A binder for a bacterial HxlR-type helix-turn-helix protein

The surface this binder covers runs from a helical region of the target, dotted with lysine and arginine, across neighboring strands to a loop rich in small nonpolar residues. The target is a bacterial HTH hxlR-type domain-containing protein, and the binder is a 67-residue minibinder that meets it mainly with its first two helices. All structures and binding effects here are computed estimates, untested by experiment.

Target sequence: MPETIVQAEVCDDECPIKKTAEVIEGRWTTLVIRELLPGKKRFSEIQRALTGISPKVLTVRLRLLERRQLVTRTVFATVPPMTEYELTPLGRRLETVLEAMAEFGRQLPSDVGH

Starting binder: SFFGDDLEEVDDPEQYVLDILAVLARAGASDERLRRVAREQIRMFYPEASDGQVERFAERIMRRLRQ

A model of the two together, with the target as the first chain:
Amino acid sequence: MPETIVQAEVCDDECPIKKTAEVIEGRWTTLVIRELLPGKKRFSEIQRALTGISPKVLTVRLRLLERRQLVTRTVFATVPPMTEYELTPLGRRLETVLEAMAEFGRQLPSDVGH
Amino acid sequence: SFFGDDLEEVDDPEQYVLDILAVLARAGASDERLRRVAREQIRMFYPEASDGQVERFAERIMRRLRQ
Repeated sequence: MPETIVQAEVCDDECPIKKTAEVIEGRWTTLVIRELLPGKKRFSEIQRALTGISPKVLTVRLRLLERRQLVTRTVFATVPPMTEYELTPLGRRLETVLEAMAEFGRQLPSDVGH
Repeated sequence: SFFGDDLEEVDDPEQYVLDILAVLARAGASDERLRRVAREQIRMFYPEASDGQVERFAERIMRRLRQ
């Protein structure tokens, strides 16, 4: 195993684990990705699905995903205007990552258990 | 505050609004419509902002759009 996988805070910027962790870190980012797995959604649809997320936080998360080429955004000049988001082919590959995280998480003790 | 301390934290909301306005402008929307949409979008991000704050933010976005 390469030492870079478990070289915690000393992993350089090209460490694959660190790069992935930076994409999925935070309270909302994985939930946004999950919301887009079934297909493209409007900004308002994502916000309504993620109860409690503010528009500011949602915009920040979607912008991160866009800058990393995991999501595309389309703006429609409708009345009123709207934005629509869709996972790119690369972004869709995160489904396997999220499934692995969920499988591991199911094996962890409950937060109240210990 | 909102327009001072929050500028770095609101860059993404400002960019969101700017991108919408850019598409509307290319579709031929008047300046009046662009400002109205900007105000509506700003209120989505800042529901407690005063009318004056909303107008100042909308004018900043209009200036960026014209650059």

Mutations always refer to the binder. Each mutant is made from the current lead, initially the starting binder, and compared with it.

D12I+V23Y changes two sites in helix 1, where D12 lies against target T59, V60 and R63, and V23 against target V75. Predicted affinity stands far below that of the starting binder. No reliable bound arrangement emerges, so there are no new contacts to read. Removing an acid beside an arginine could hurt, as could the added bulk at 23.

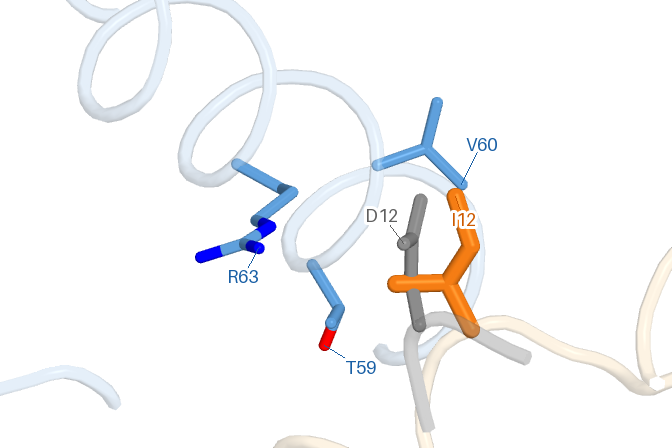
D12I near target T59, V60 and R63, with the mutant laid onto the earlier pose (old side chain gray, new orange, target blue). Throughout, dashed lines are the polar contacts of just the one model drawn; the text counts only contacts that most of the models share.

D12E+L24V lengthens that same acid and shortens L24, which rests on target loop residues A77 and P81. Predicted binding moves upward, and this mutant becomes the current lead. E12 gives up T59 but forms a salt bridge with target R63, while V24 keeps the leucine's contacts. The charge pair is a plausible cause, though the smaller valine may also contribute.

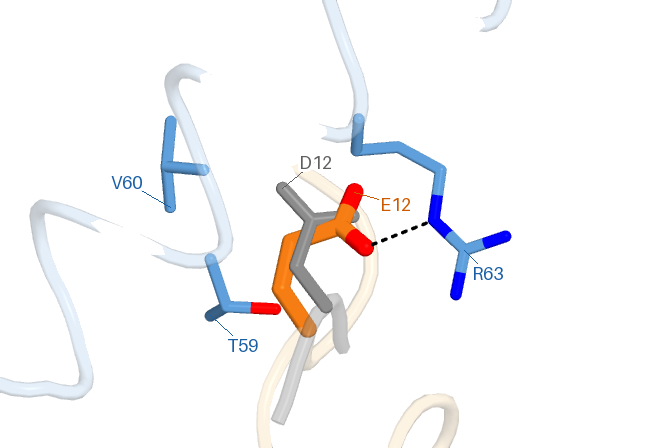
D12E with target T59, V60 and R63.

E12D+P13I+Y16V reworks helix 1. E12 pairs with target R63, P13 touches target K56 and T59, and Y16 lies on target F43 and T83, hydrogen bonding to the latter. The modeled effect on binding is favorable, and all three mutations carry forward. D12 now forms salt bridges with R63 and target R67, I13 keeps the proline's partners, and V16 sits against T59 and R63. Replacing a proline and a large ring may let the helix settle better, but no single mutation can be credited.

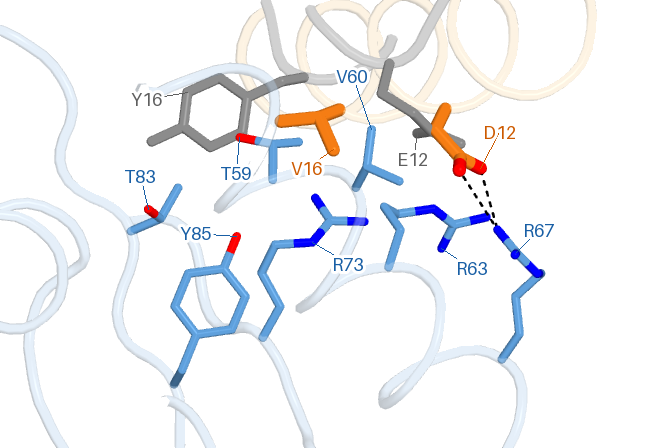
E12D and Y16V with target T59, V60, R63, R67, R73, T83 and Y85.

E9D+R33E alters E9, which touches target K56 and V60, and R33 in helix 2, which only grazes target T78 and V79. Predicted affinity turns out essentially unchanged, so the lead stays. D9 retains just V60, and E33 has no lasting contact. Tolerance of a charge reversal suggests that position 33 contributes little.

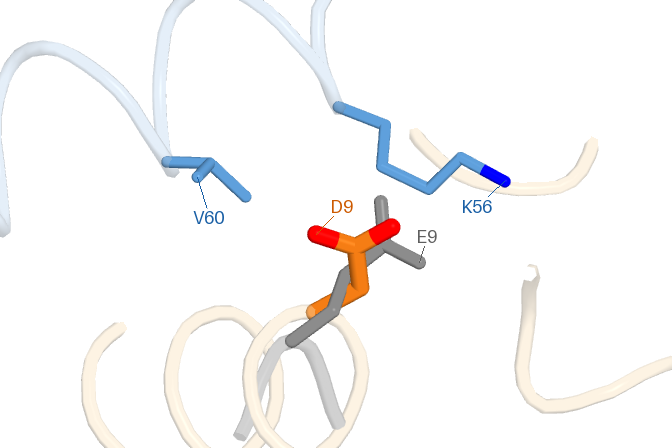
E9D with target K56 and V60.

I13F+V16E+M44F replaces I13, on target K56 and T59, V16, on target T59 and R63, and M44, on target P55. Modeled affinity stands far below the lead's. E16 forms salt bridges with R63 and target R73, and F44 adds target F43, but F13 leaves the surface and binder D12 loses its bridge to R63. The new charge pairs may simply compete with an existing one while nonpolar packing is lost.

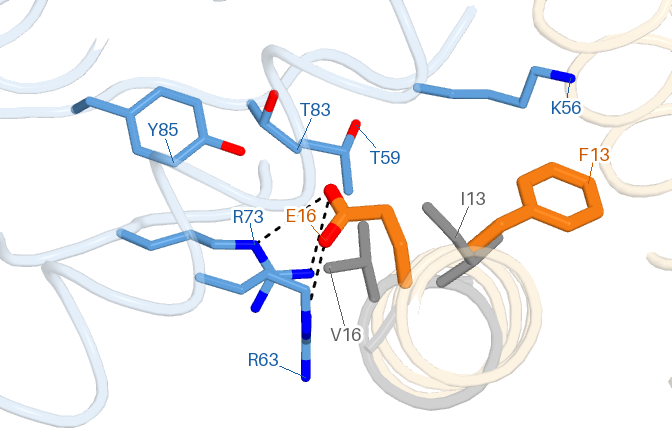
V16E and I13F with target K56, T59, R63, R73, T83 and Y85.

I20P+R33K changes I20, seated on target V75, P81 and T83, along with the loosely engaged R33. Predicted binding goes sharply down. P20 loses T83, K33 holds no steady contact, and binder I13 slips off target T59. Since position 33 has already tolerated glutamate, proline is the likelier culprit: it lacks the backbone NH needed within a helix.

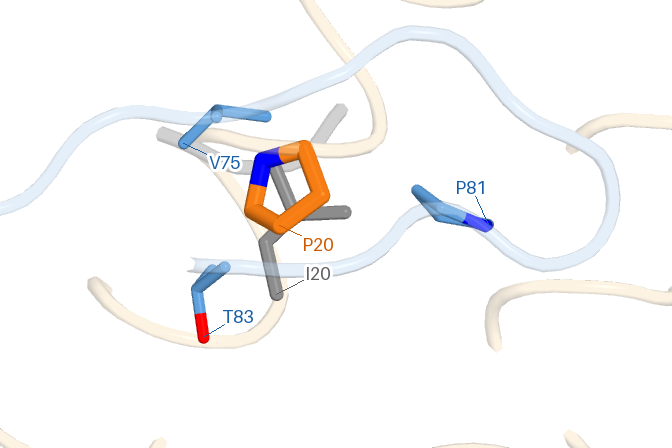
I20P with target V75, P81 and T83.

V23L+Y46Q enlarges V23, which touches target V75 and A77, and replaces Y46, a binder loop residue against target K56. The computed effect on binding is strongly detrimental. L23 adds target F76 and Q46 disengages, while binder V16, M44 and F45 lose their respective contacts with target T59, P55 and K56. Extra bulk at 23 may lever the binder away from the target's helical region.

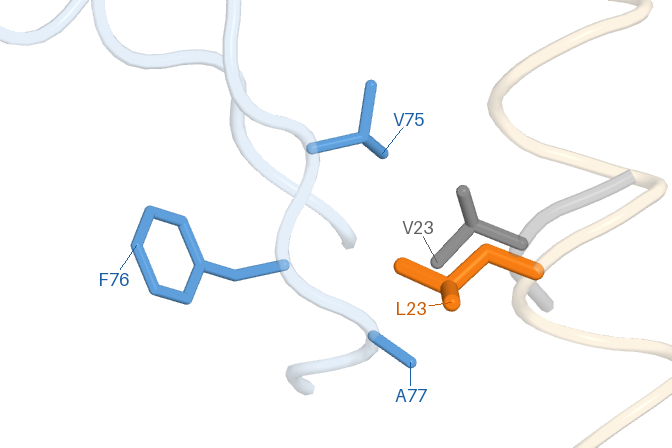
V23L with target V75, F76 and A77.

F45W+Y46W enlarges adjacent aromatics: F45 covers target P55, K56 and T59, and Y46 touches K56. Predicted affinity turns out much lower. W45 loses T59 and W46 finds no steady partner, suggesting that this corner cannot make use of such large rings.

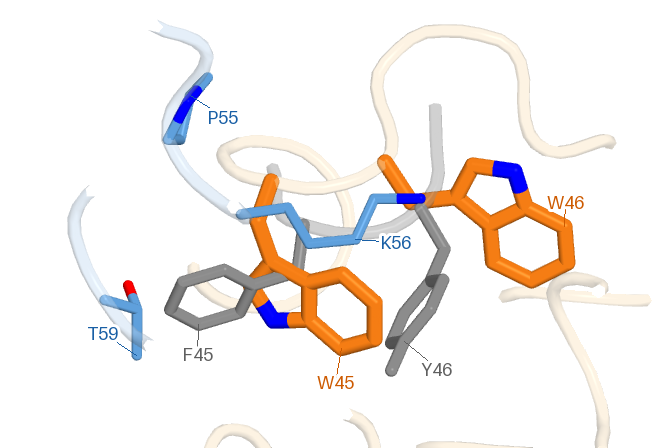
F45W and Y46W with target P55, K56 and T59.

D12E+V24F lengthens D12, paired with target R63 and R67, and puts a ring in place of V24, which rests on target P81. Predicted affinity stands below the lead's. E12 keeps the salt bridges and F24 reaches target A77, but binder V23 loses A77 and binder V37 loses P81. The ring may crowd its neighbors off the loop, although a cost from glutamate cannot be excluded.

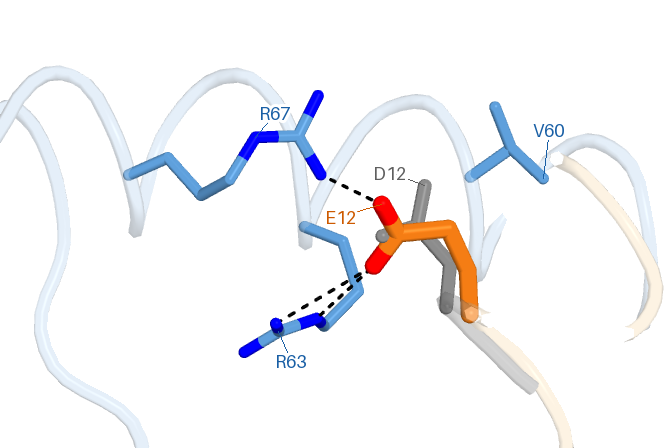
D12E with target V60, R63 and R67.

D12Y+I13F+V16D replaces the acid facing target R63 and R67, the isoleucine on target K56 and T59, and the valine on T59 and R63. Modeled binding falls steeply. Y12 spreads over target V60, R63 and L64 and hydrogen bonds to R67, F13 merely brushes T59, and D16 pairs with R63 and target R73. As with I13F+V16E+M44F, new salt bridges from 16 apparently cannot offset what is lost around 12 and 13.

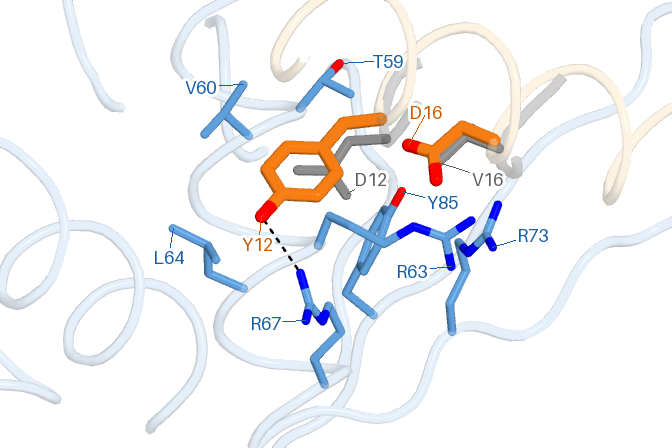
D12Y and V16D with target T59, V60, R63, L64, R67, R73 and Y85.

D12E+I20F alters the acid bridging target R63 and R67 and the isoleucine on target V75, P81 and T83. The predicted effect on binding is severely detrimental. E12 keeps its salt bridges, F20 trades T83 for target M82, and binder E9 and D19 lose packing against target V60 and R73, respectively. Glutamate has served in an earlier lead, so the ring at 20 is the stronger suspect, perhaps propping helix 1 off the surface.

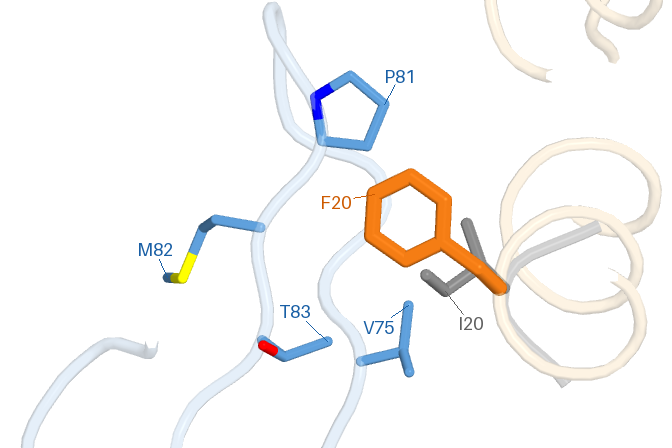
I20F with target V75, P81, M82 and T83.

Q41Y+F45V changes helix 2, where Q41 has no stable target contact and F45 covers target P55, K56 and T59. Predicted affinity turns out higher, making this the current lead. Y41 lies against T59 and hydrogen bonds to it, while V45 keeps only K56. Binder I13 shifts from T59 to target V60, and binder V16 gains target R73. The smaller valine may make room for a ring that also offers a hydroxyl, but neither mutation is tested alone.

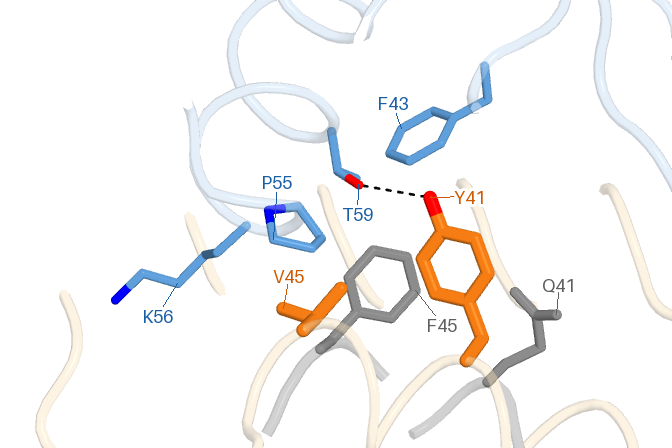
F45V and Q41Y with target F43, P55, K56 and T59.

D5N+I20L+V23Y neutralizes D5, a loop residue paired with target K56, and changes I20, on target V75, P81 and T83, and V23, on V75. Computed affinity stands below the lead's. Y23 hydrogen bonds to the V75 backbone and reaches target A77, but N5 disengages, L20 loses T83, and binder D12 loses its bridge to target R63. Even leucine may fit less well than isoleucine here, though the blame cannot be divided.

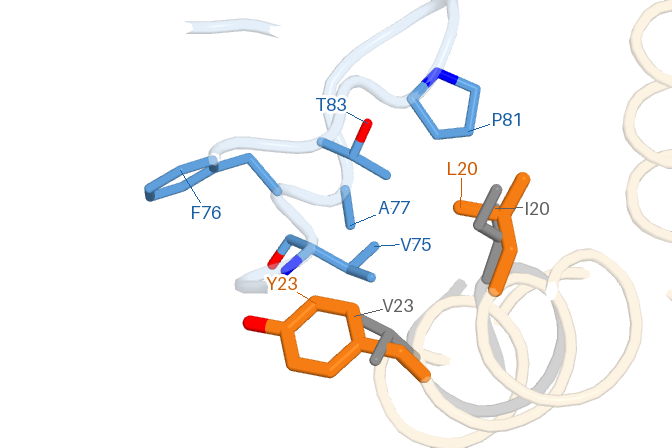
I20L and V23Y with target V75, F76, A77, P81 and T83.

D5Q+E9K+V23A removes the acid paired with target K56, reverses the charge of E9 on target V60, and trims V23 on target V75. Predicted binding shows no clear movement, and the lead is retained. Q5 only skims K56, while K9 and A23 keep their partners. The acids at 5 and 9 therefore seem dispensable, and a small side chain appears sufficient at 23.

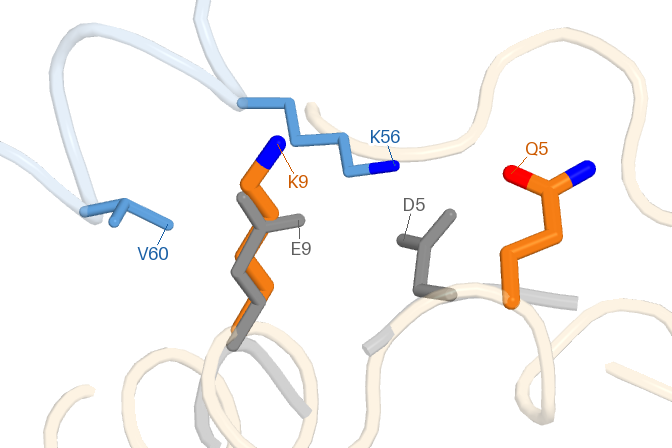
E9K and D5Q with target K56 and V60.

E9D+Y46N shortens E9, on target V60, and replaces Y46, on target K56. The modeled effect on binding is about neutral, so neither is kept. D9 stays on V60, N46 disengages, and binder V45 picks up target P55. The tyrosine's contact looks expendable, which points toward V23L and F45W as the likelier problems in the earlier mutants that changed position 46.

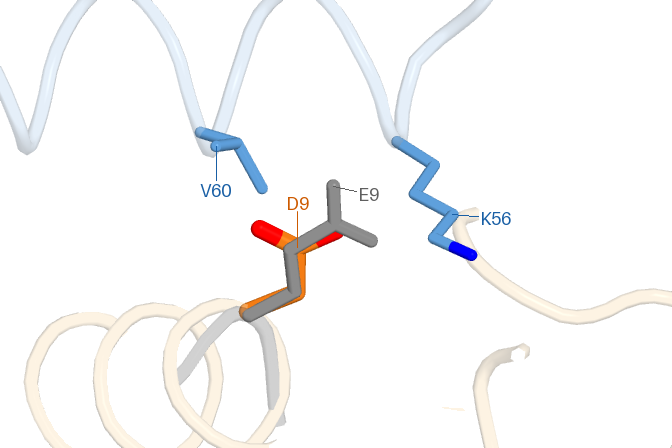
E9D with target K56 and V60.

E14A+V16F+A22R changes two residues with no steady target contact, plus V16, which touches target T59, R63 and R73. Predicted affinity turns out far lower. A14 and R22 remain unengaged, F16 and binder Q15 both lose R63, and binder Y41 leaves T59 to hydrogen bond with the backbone of target P81. The ring at 16 probably competes with Y41 for space.

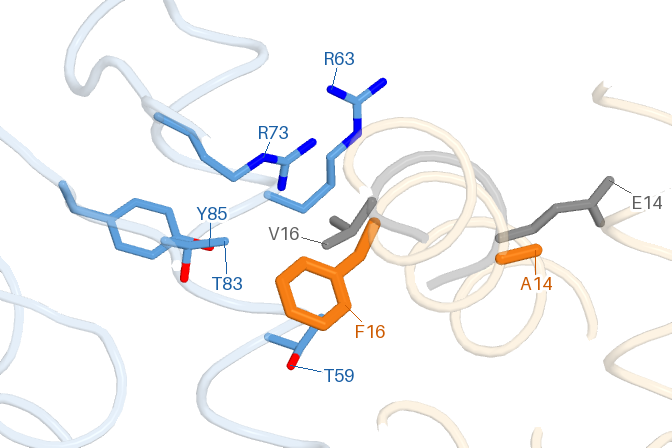
V16F and E14A with target T59, R63, R73, T83 and Y85.

I13R+Q15H+D19A replaces I13, on target K56 and V60, Q15, on target R63, and D19, which pairs with target R73 but also sits near the like-charged target E66. Predicted affinity stands well below the lead's. The binder docks differently, with R13 just grazing target F43 and P55, and H15 and A19 unengaged. Adding a positive charge while removing a negative one plausibly suits this basic surface poorly.

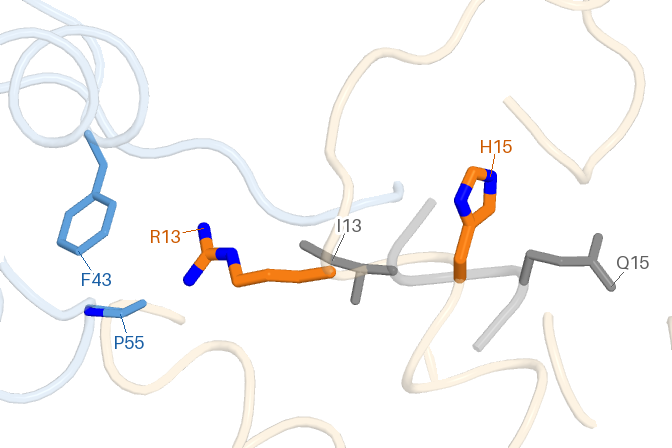
I13R and Q15H with target F43 and P55, the lead laid onto the mutant's pose.

D12Y+V23Y puts tyrosines in place of D12, paired with target R63 and R67, and V23, on target V75. Predicted binding drops sharply. The model finds no dependable placement, so contacts offer no explanation. Like D12I+V23Y, this combines loss of the acid with bulk at the far end of the helix.

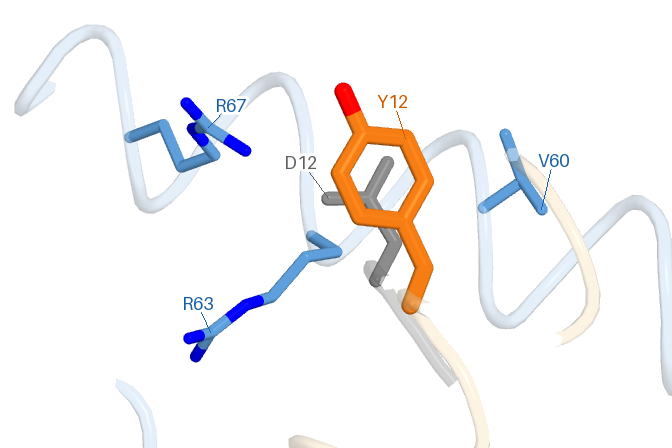
D12Y with target V60, R63 and R67.

V16Y+I20Y+V23I enlarges a stripe along helix 1: V16 on target T59, R63 and R73, I20 on target V75, P81 and T83, and V23 on V75. The computed effect on binding is heavily detrimental. No trustworthy complex results, leaving crowding as a guess. The starting binder accommodates Y16, but with different neighbors and without Y41.

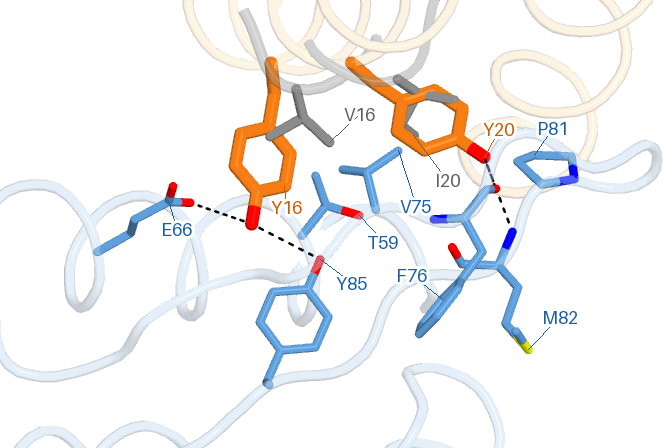
I20Y and V16Y with target T59, E66, V75, F76, P81, M82 and Y85.

The best design overall is the lead produced by Q41Y+F45V. It carries P13I+Y16V+L24V+Q41Y+F45V relative to the start, with position 12 back at aspartate. Its interface is modeled with confidence, and its predicted binding is far better than the starting binder's.

Final binder: SFFGDDLEEVDDIEQVVLDILAVVARAGASDERLRRVAREYIRMVYPEASDGQVERFAERIMRRLRQ

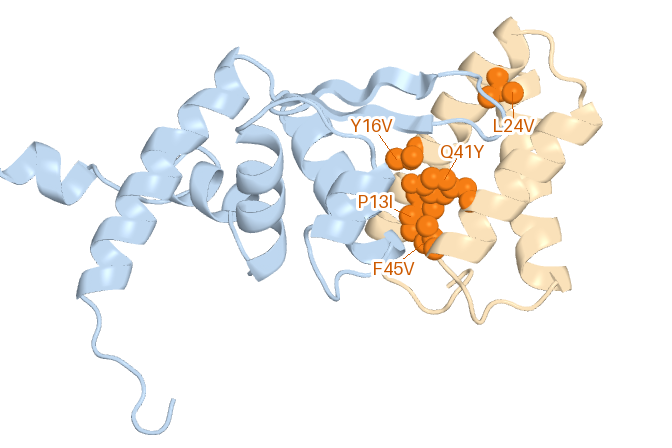
The final complex, with the target pale blue, the binder pale orange, and side chains that differ from the start as orange spheres.

For this target, the predictions favor acids facing its arginines, with compact nonpolar residues along the same helix. Binder D12 pairs with target R63 and R67, and binder D19 with target R73. Binder I13 and V16 cover the region around target K56, T59 and V60, while I20 sits on target V75, P81 and T83. Small side chains at binder 23 and 24 suit the target's strand and loop. On helix 2, the favored combination is Y41 against target T59 with valine at 45. Binder positions 5, 9, 33 and 46 appear more forgiving.

The predictions disfavor losing the acid at 12, placing charges or rings at 13 and 16, replacing I20, and adding bulk at 23, 24 or 45. Because every mutant combines mutations, these are patterns across designs, and the contribution of any single residue remains an inference.